The target is a bacterial DUF4365 domain-containing protein.

Target sequence: MQLTRQIGEHLVAAELGRRGYLAAPFAGNVPMFDLLAADARGYSIPVQVKAINGGSWQFSADKFLEIVTENGTQEVRGRITLLNPELVCIFVVLKGLGRDEFYIFQLRDLQDHCELVYKPRGPGSKNPTSFHCAVSPKEFERFRDNWDLLERAFEAMQSTGSPLLWD

Starting minibinder sequence: SQRKEFKKYLRDFEREIRKSRRKLRRNAAAGVSPGSPSNLQLVAEIRVLSNLAAMTRRLLRAGELSD

Predicted structure:
Amino acid sequence: MQLTRQIGEHLVAAELGRRGYLAAPFAGNVPMFDLLAADARGYSIPVQVKAINGGSWQFSADKFLEIVTENGTQEVRGRITLLNPELVCIFVVLKGLGRDEFYIFQLRDLQDHCELVYKPRGPGSKNPTSFHCAVSPKEFERFRDNWDLLERAFEAMQSTGSPLLWD
Amino acid sequence: SQRKEFKKYLRDFEREIRKSRRKLRRNAAAGVSPGSPSNLQLVAEIRVLSNLAAMTRRLLRAGELSD
């Protein structure tokens, strides 16, 4: 699925450009996001991208929920504390030129979904160590074209202006 | 543990910030304009990583992470 992922990242970068943002791949080696988006003032935010050409976006529930496995049985003990719950996510459905779909939300929204729908593996499970979870475009229809979230994210980044404040 | 994981994230963020700052210094010594696209991206990276590091430090101080 590397081609699907690459197409999704390029589509997001192009759409951000059309909307007046600069977008660049993050050059470093941290696992938290795929792109940096910058507004006209130079404020920057991290963005996570996922893409599908059908079905649902896949993810691992243990990224969002505290799951304990004992004797082949899973128990959800609570939520994982997210480092950046406000991380902007832009998920893409590839449908062809002019028909691609964009879903814009925060990482906490994906965690809420995961907590709502994840079913811990019980005794006799075929895949007792699986943490597989998914979200469909239909389930996230309320986030379709939610581009105003980006403006709100940049407005929240208004800072006192000193880089030393953050060190 | 989650606390241990967040301490590792903090080290990773701090390492990447140091790398980006060194690159800015090398670019300055080489006469690269502060407004060049590569320097603007390095500044953006440092700001995002610094915010993430600050979030991580707050969570580590608050004692809300599992051991």

All structures and effects on binding described here are computed predictions, and none has been measured at the bench.

## Design 1

The binder receives Leu49Phe, Thr56Tyr and Leu65Thr. In its second helix, Leu49 rests on target Phe26 and Thr56 on target Leu83, while loop residue Leu65 meets target Thr81. The design ranks far lower than the starting sequence, which remains the parent sequence. No reliable complex emerges, possibly because the new aromatic rings crowd the interface.

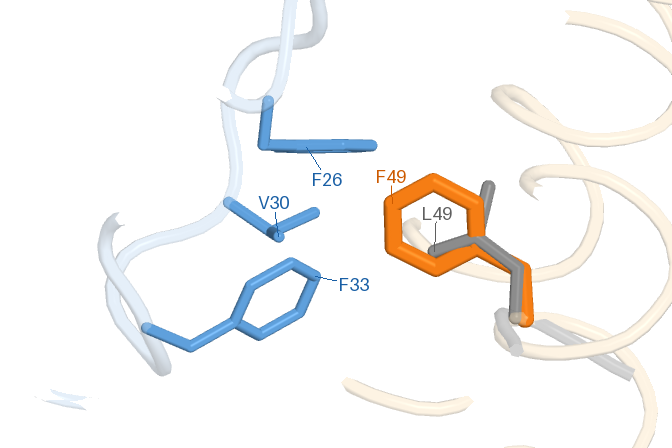
Leu49Phe, overlaid on the parent pose near target Phe26, Val30 and Phe33, with the old side chain gray, the new one orange and target residues blue. Dashes in these pictures mark polar contacts in a single prediction; only those that persist from model to model count as bonds in the text.

## Design 2

Phe6Leu and Glu16Lys alter first-helix binder residues that touch target Leu83 and Gly28, respectively; Ser50Asn alters one with no consistent contact. Together they are predicted to be strongly deleterious. The binder's placement becomes uncertain, so the lost ring and the reversed charge are only suspects.

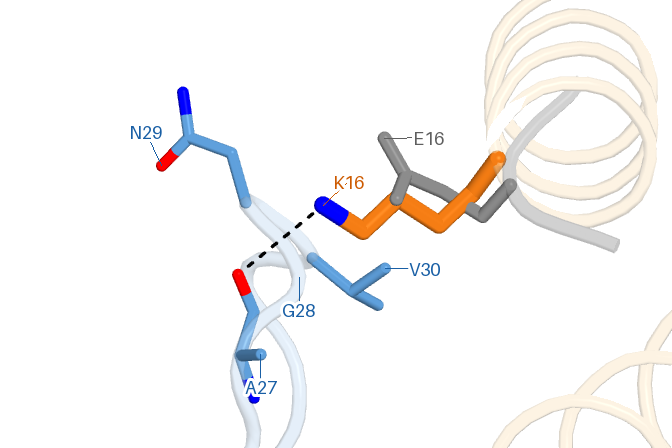
Glu16Lys beside target Ala27, Gly28, Asn29 and Val30.

## Design 3

This design combines Gln2Leu, Arg47His and Leu49Asp. Binder Gln2 hydrogen-bonds to the backbone of target Thr81, Arg47 grazes target Gly42, and Leu49 covers target Phe26. It ranks far below the parent sequence and cannot be placed reliably. Leucine's side chain cannot form hydrogen bonds, and a carboxylate is a poor partner for a phenyl ring; either could contribute.

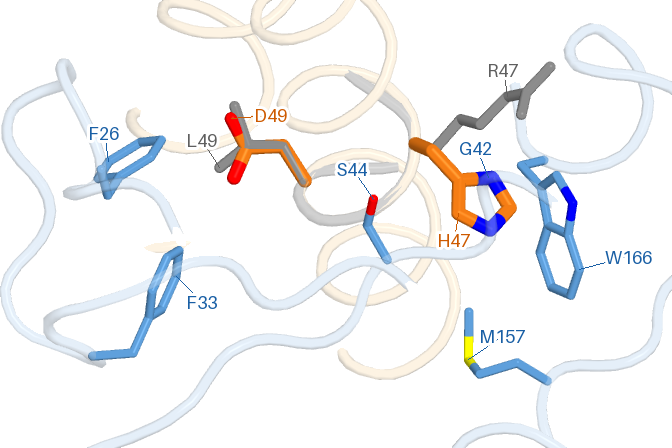
Arg47His and Leu49Asp, overlaid on the parent pose near target Phe26, Phe33, Gly42 and Ser44.

## Design 4

Arg21Tyr replaces the binder's salt-bridge partner for target Asp167, and Leu52Ile changes a residue lying against target Phe33 and Asn84. The pair is predicted to be highly deleterious, with no dependable binding geometry. Isoleucine branches close to the backbone and may fit this site less well than leucine.

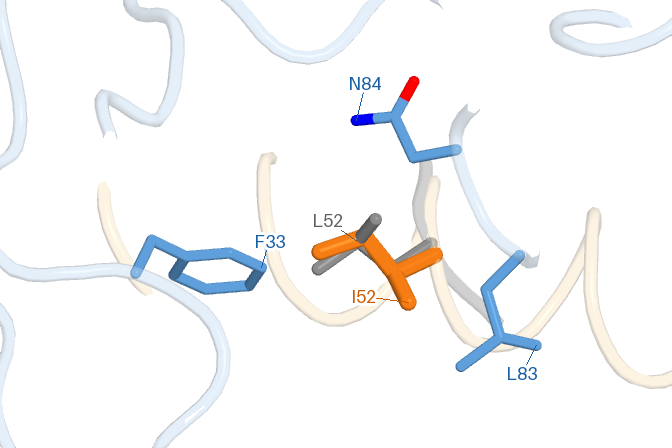
Leu52Ile with target Phe33, Leu83 and Asn84.

## Design 5

The mutations are Ala44Phe and Glu45Asn. Binder Ala44 just reaches target Ser44, while Glu45 lies across target Phe26 and Leu36 and hydrogen-bonds to the Ala27 backbone. The design ranks lower.

The new ring reaches target Leu22, Ala38, Gly42 and Ser44. Asn45 keeps its packing but loses the hydrogen bond. Binder Gln41 also loses its bond to the target Pro25 backbone, and Arg21 its salt bridge. The added packing apparently does not repay these polar losses.

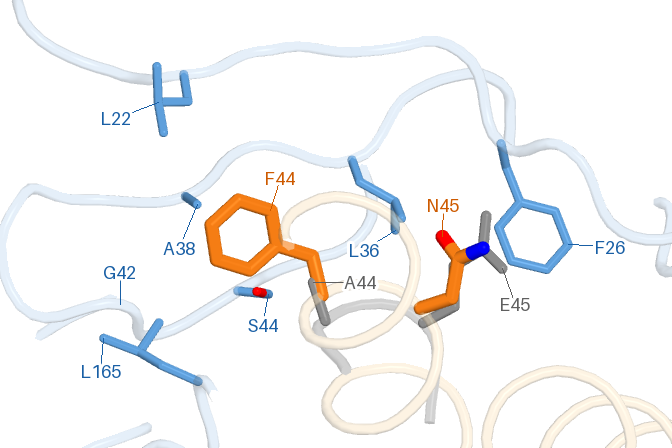
Ala44Phe and Glu45Asn among target Leu22, Phe26, Leu36 and Ser44.

## Design 6

Phe13Ile is paired with Met55Gln. Binder Phe13 spans target Val30, Met32 and Leu83, and Met55 touches target Asn84. The prediction is deleterious. Ile13 only skims Val30, Gln55 moves to Leu83, and the salt bridge from binder Arg21 disappears. Isoleucine is probably too short to cover this hydrophobic patch.

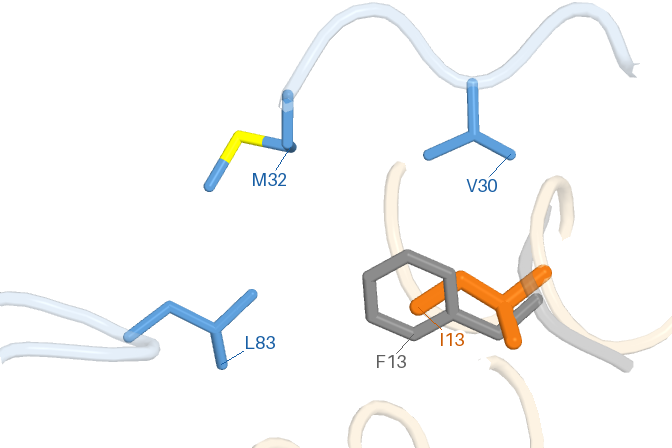
Phe13Ile facing target Val30, Met32 and Leu83.

## Design 7

Here the binder carries Phe6Tyr, Ala44Asp and Asn51His. Phe6 sits on target Leu83, whereas Ala44 and Asn51 lightly brush target Ser44 and Met157. This design falls below the parent sequence in rank.

Tyr6 adds a hydrogen bond to the target Thr81 backbone, and Asp44 one to target Ser44, but His51 makes no lasting contact. Binder Val48 leaves target Ile45, and the Arg21 salt bridge opens. Burying an aspartate may cost more than its hydrogen bond returns.

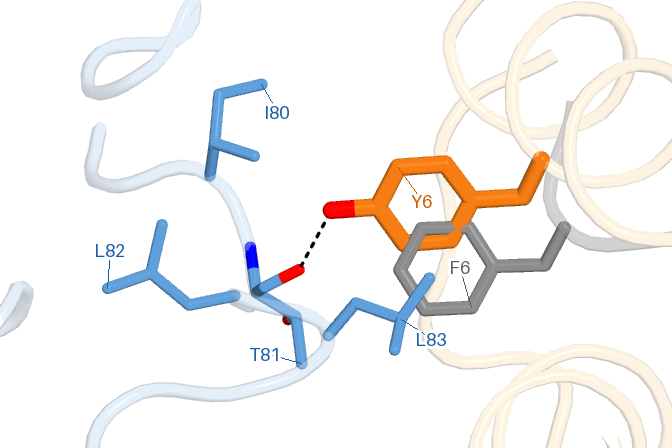
Phe6Tyr alongside target Ile80, Thr81, Leu82 and Leu83.

## Design 8

Arg21Lys, Gln41Arg and Asn51Leu come next. Binder Arg21 pairs with target Asp167, Gln41 touches target Ala24 and bonds to the Pro25 backbone, and Asn51 grazes target Met157. The set is predicted to be neutral and is not carried forward.

Arg41 preserves the glutamine's interactions, Leu51 settles against Met157, and Lys21 gives up the salt bridge for a faint contact with target Trp166. The bridge seems dispensable, unless the other changes offset its loss.

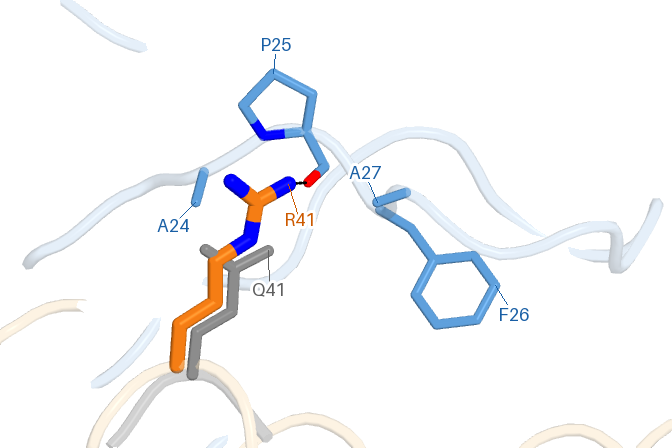
Gln41Arg next to target Ala24, Pro25, Phe26 and Ala27.

## Design 9

This design introduces Arg21Met, Leu52Ala and Glu64Trp. Binder Arg21 pairs with target Asp167, Leu52 contacts target Phe33 and Asn84, and Glu64 skims target Thr81. It ranks lower.

Met21 has no stable partner, Trp64 remains peripheral, and Ala52 retains only Phe33. Binder Tyr9 and Thr56 lose target Leu83, and Glu45 loses target Leu36. Shortening residue 52 may loosen the surrounding packing.

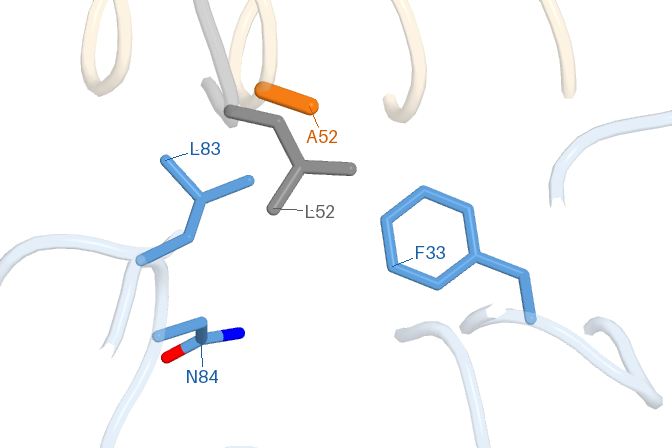
Leu52Ala near target Phe33, Leu83 and Asn84.

## Design 10

Gln41Lys and Arg47Gln both lie in the binder's second helix. Gln41 engages target Ala24 and the Pro25 backbone, while Arg47 only brushes target Gly42. The pair is predicted to be beneficial, and this design becomes the parent sequence.

Lys41 maintains the existing interactions. Gln47 hydrogen-bonds to the backbones of target Gly42 and Ser44 and to the Ser44 side chain, and also touches Leu164. Its amide can both donate and accept hydrogen bonds, which likely suits this exposed strand, although neither mutation is tested alone. The gain comes despite loss of the binder's Arg21 salt bridge.

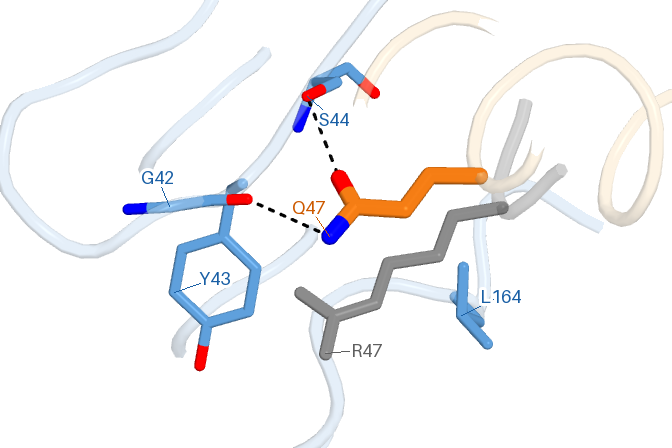
Arg47Gln with target Gly42, Tyr43, Ser44 and Leu164.

## Design 11

Phe13Tyr and Val48Ile each enlarge a binder side chain slightly. Phe13 now contacts target Val30 and Leu83, and Val48 nestles among target Phe33, Leu36, Ser44, Ile45 and Pro46. The design ranks far lower, with no trustworthy complex. The valine's pocket may lack room for another carbon, or the tyrosine hydroxyl may sit poorly on a nonpolar patch.

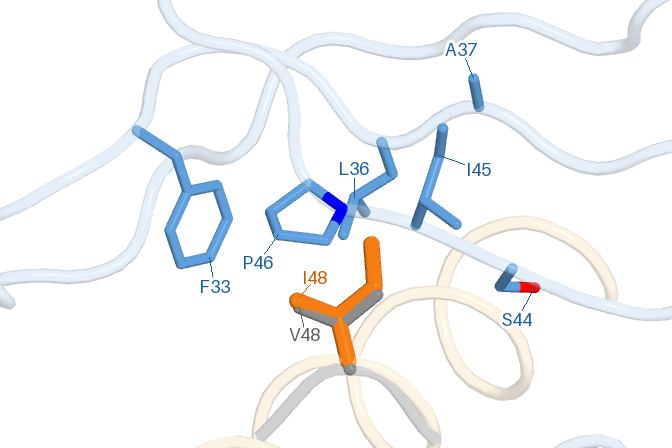
Val48Ile, overlaid on the parent pose among target Phe33, Leu36, Ser44, Ile45 and Pro46.

## Design 12

The binder takes Glu45Tyr, Leu49Arg and Leu59Ile. Glu45 rests on target Phe26 and Leu36, Leu49 on Phe26, and Leu59 on target Thr81 and Leu83. A strongly deleterious effect is predicted.

The replacements keep the same partners, but binder Lys41 loses its bond to target Pro25, Glu16 leaves target Gly28, and Met55 leaves Leu83. Extra bulk over Phe26 may disturb how the helices sit.

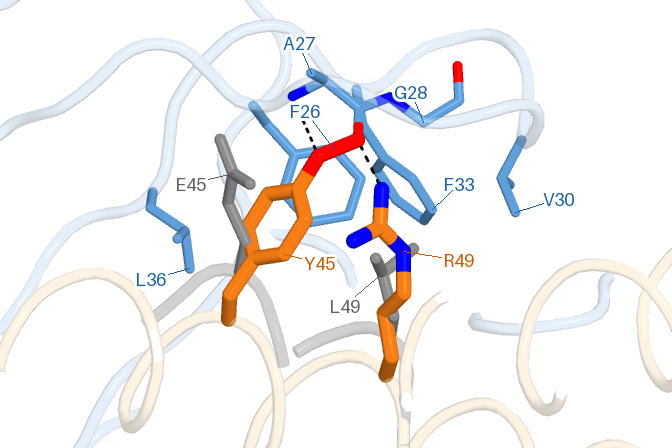
Glu45Tyr and Leu49Arg around target Phe26, Val30, Phe33 and Leu36.

## Design 13

Glu45Asp shortens the binder side chain on target Phe26 and Leu36, and Thr56Val removes a hydroxyl beside target Leu83. The design ranks much lower than the parent sequence and has no well-defined placement. Aspartate keeps the charge, so the length of glutamate may matter, though the valine could share responsibility.

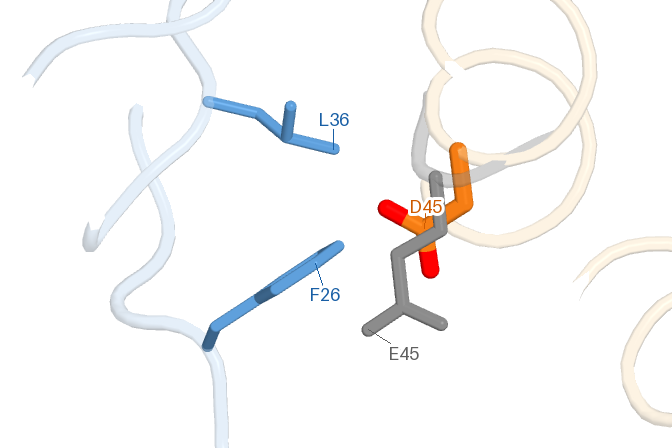
Glu45Asp beside target Phe26 and Leu36.

## Design 14

The mutations are Tyr9Trp, Asn51Arg and Thr56Ala. In the parent sequence, Tyr9 touches target Pro31, Met32 and Leu83, Asn51 touches target Leu164, and Thr56 touches Leu83. This design ranks higher and is adopted as the parent sequence.

Trp9 lies on Met32 and Leu83, while Ala56 retains only a light contact with Leu83. Arg51 hydrogen-bonds to the target Ser44 backbone and leans on target Met157. A broader ring on the hydrophobic patch and another backbone bond are plausible benefits, but their shares cannot be separated.

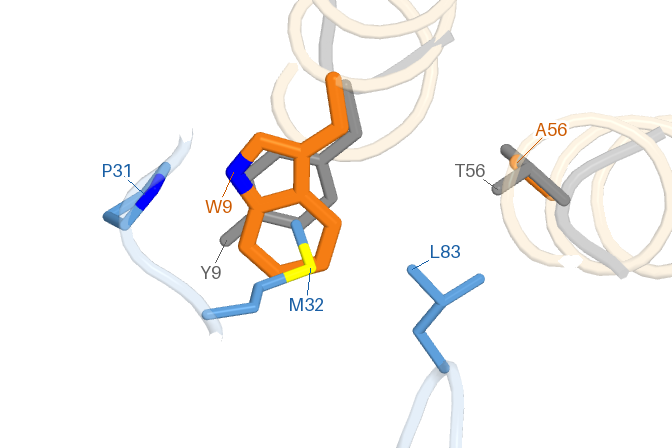
Tyr9Trp and Thr56Ala with target Pro31, Met32 and Leu83.

## Design 15

Leu40Tyr, Glu45Asp and Leu59Phe are combined. Binder Leu40 grazes target Leu22, Glu45 covers target Phe26 and Leu36, and Leu59 meets target Thr81 and Leu83. The combination is predicted to be severely deleterious.

Tyr40 makes firmer contact with Leu22, and Phe59 keeps the leucine's partners, but Asp45 only skims its neighbours. Both designs containing Glu45Asp fall far, which suggests that aspartate is too short here.

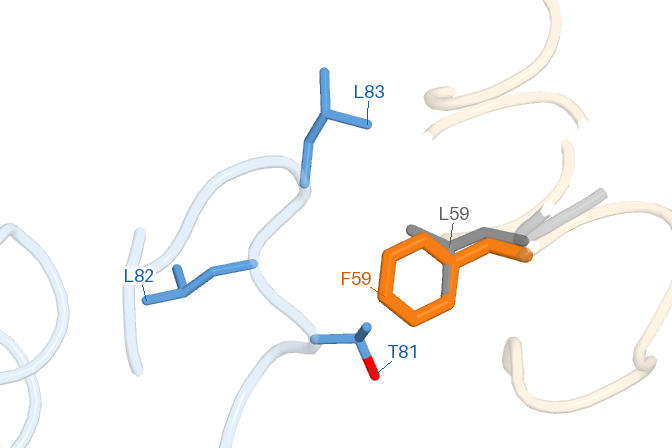
Leu59Phe against target Thr81, Leu82 and Leu83.

## Design 16

Val43Thr changes a binder residue with no regular target contact, and Leu59His changes one resting on target Thr81 and Leu83. The predicted effect is neutral, so the parent sequence stays.

Thr43 reaches target Trp166, and binder Gln47 gains target Tyr43. His59 loses Thr81 but keeps Leu83 and hydrogen-bonds to the backbones of Leu82 and Leu83. The new bonds may merely balance the cost of taking polar groups out of water.

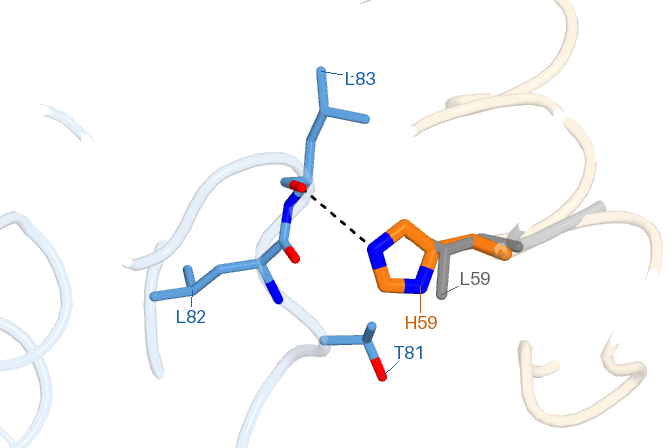
Leu59His near target Thr81, Leu82 and Leu83.

## Design 17

This design pairs Leu40Met with Ala44Arg. Binder Leu40 brushes target Leu22, and Ala44 now sits against target Leu36. It ranks lower.

Met40 finds no lasting contact, and Arg44 lies on target Ser44. Binder Glu45 regains its bond to target Ala27, but Gln47 loses its Gly42 bond and its packing on Ser44, and Val48 loses target Phe33. The long arginine probably displaces its neighbours.

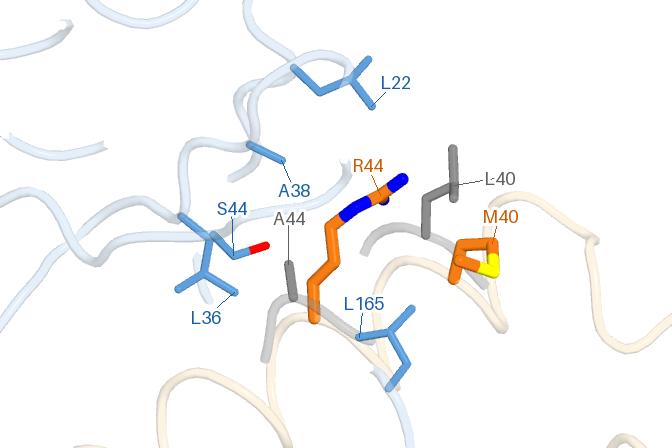
Ala44Arg and Leu40Met among target Leu22, Leu36, Ala38 and Ser44.

## Design 18

Ala44Trp and Gln47Met replace the binder alanine on target Leu36 and the glutamine bonded to the backbones of target Gly42, Ser44 and Pro163. The pair is predicted to be strongly deleterious.

Trp44 contacts target Leu22, Ala38 and Ser44, and its own backbone hydrogen-bonds to Ser44. Met47 only rests on Pro163. Losing the amide's hydrogen bonds likely hurts, and added bulk at binder position 44 may compound the loss.

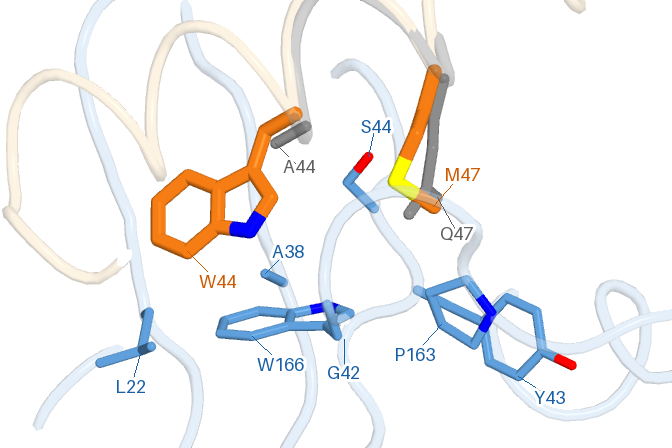
Gln47Met and Ala44Trp with target Leu22, Gly42, Ser44 and Pro163.

## Overall result

Design 14 is the best, carrying Tyr9Trp, Gln41Lys, Arg47Gln, Asn51Arg and Thr56Ala. It ranks far higher than the starting sequence, and its interface is predicted with confidence.

Final sequence: SQRKEFKKWLRDFEREIRKSRRKLRRNAAAGVSPGSPSNLKLVAEIQVLSRLAAMARRLLRAGELSD

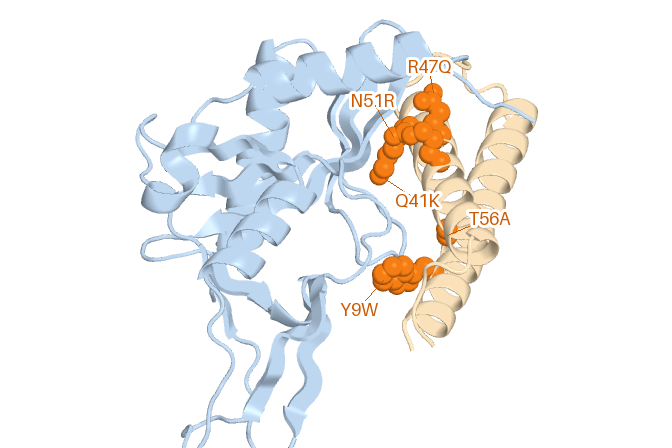
The final complex, with the target pale blue, the binder pale orange and side chains that differ from the start as orange spheres.

## What the predictions favor

Mutations always arrive in groups, so these preferences are inferences. The predictions favor a closely fitted core on the binder's second helix: Val48 in the pocket formed by target Phe33, Leu36 and Ser44 through Pro46, Leu49 on target Phe26, and Leu52 on Phe33 and Asn84. Binder position 44 appears to need a small residue, since phenylalanine, aspartate, arginine and tryptophan all occur in lower-ranking designs. At position 45, glutamate is preferred over shorter or aromatic replacements.

On the binder's first helix, Phe6, Trp9 and Phe13 supply aromatic cover for target Val30, Met32 and Leu83. Binder Met55 and Leu59 also meet Leu83, with alanine accommodated at 56 and histidine tolerated at 59.

Around this core, the predictions favor polar side chains that reach exposed target backbone: binder Gln47 to Gly42, Ser44 and Pro163, Arg51 to Ser44, Lys41 to Pro25, and Gln2 to Thr81. The salt bridge from binder Arg21 to target Asp167 is present in the best design but seems secondary.

The changes to avoid are added bulk at binder positions 44 and 48, shorter side chains at 13, 45 and 52, charge at 49, and loss of the amide at 47. New contacts offer little predicted benefit when they displace existing ones.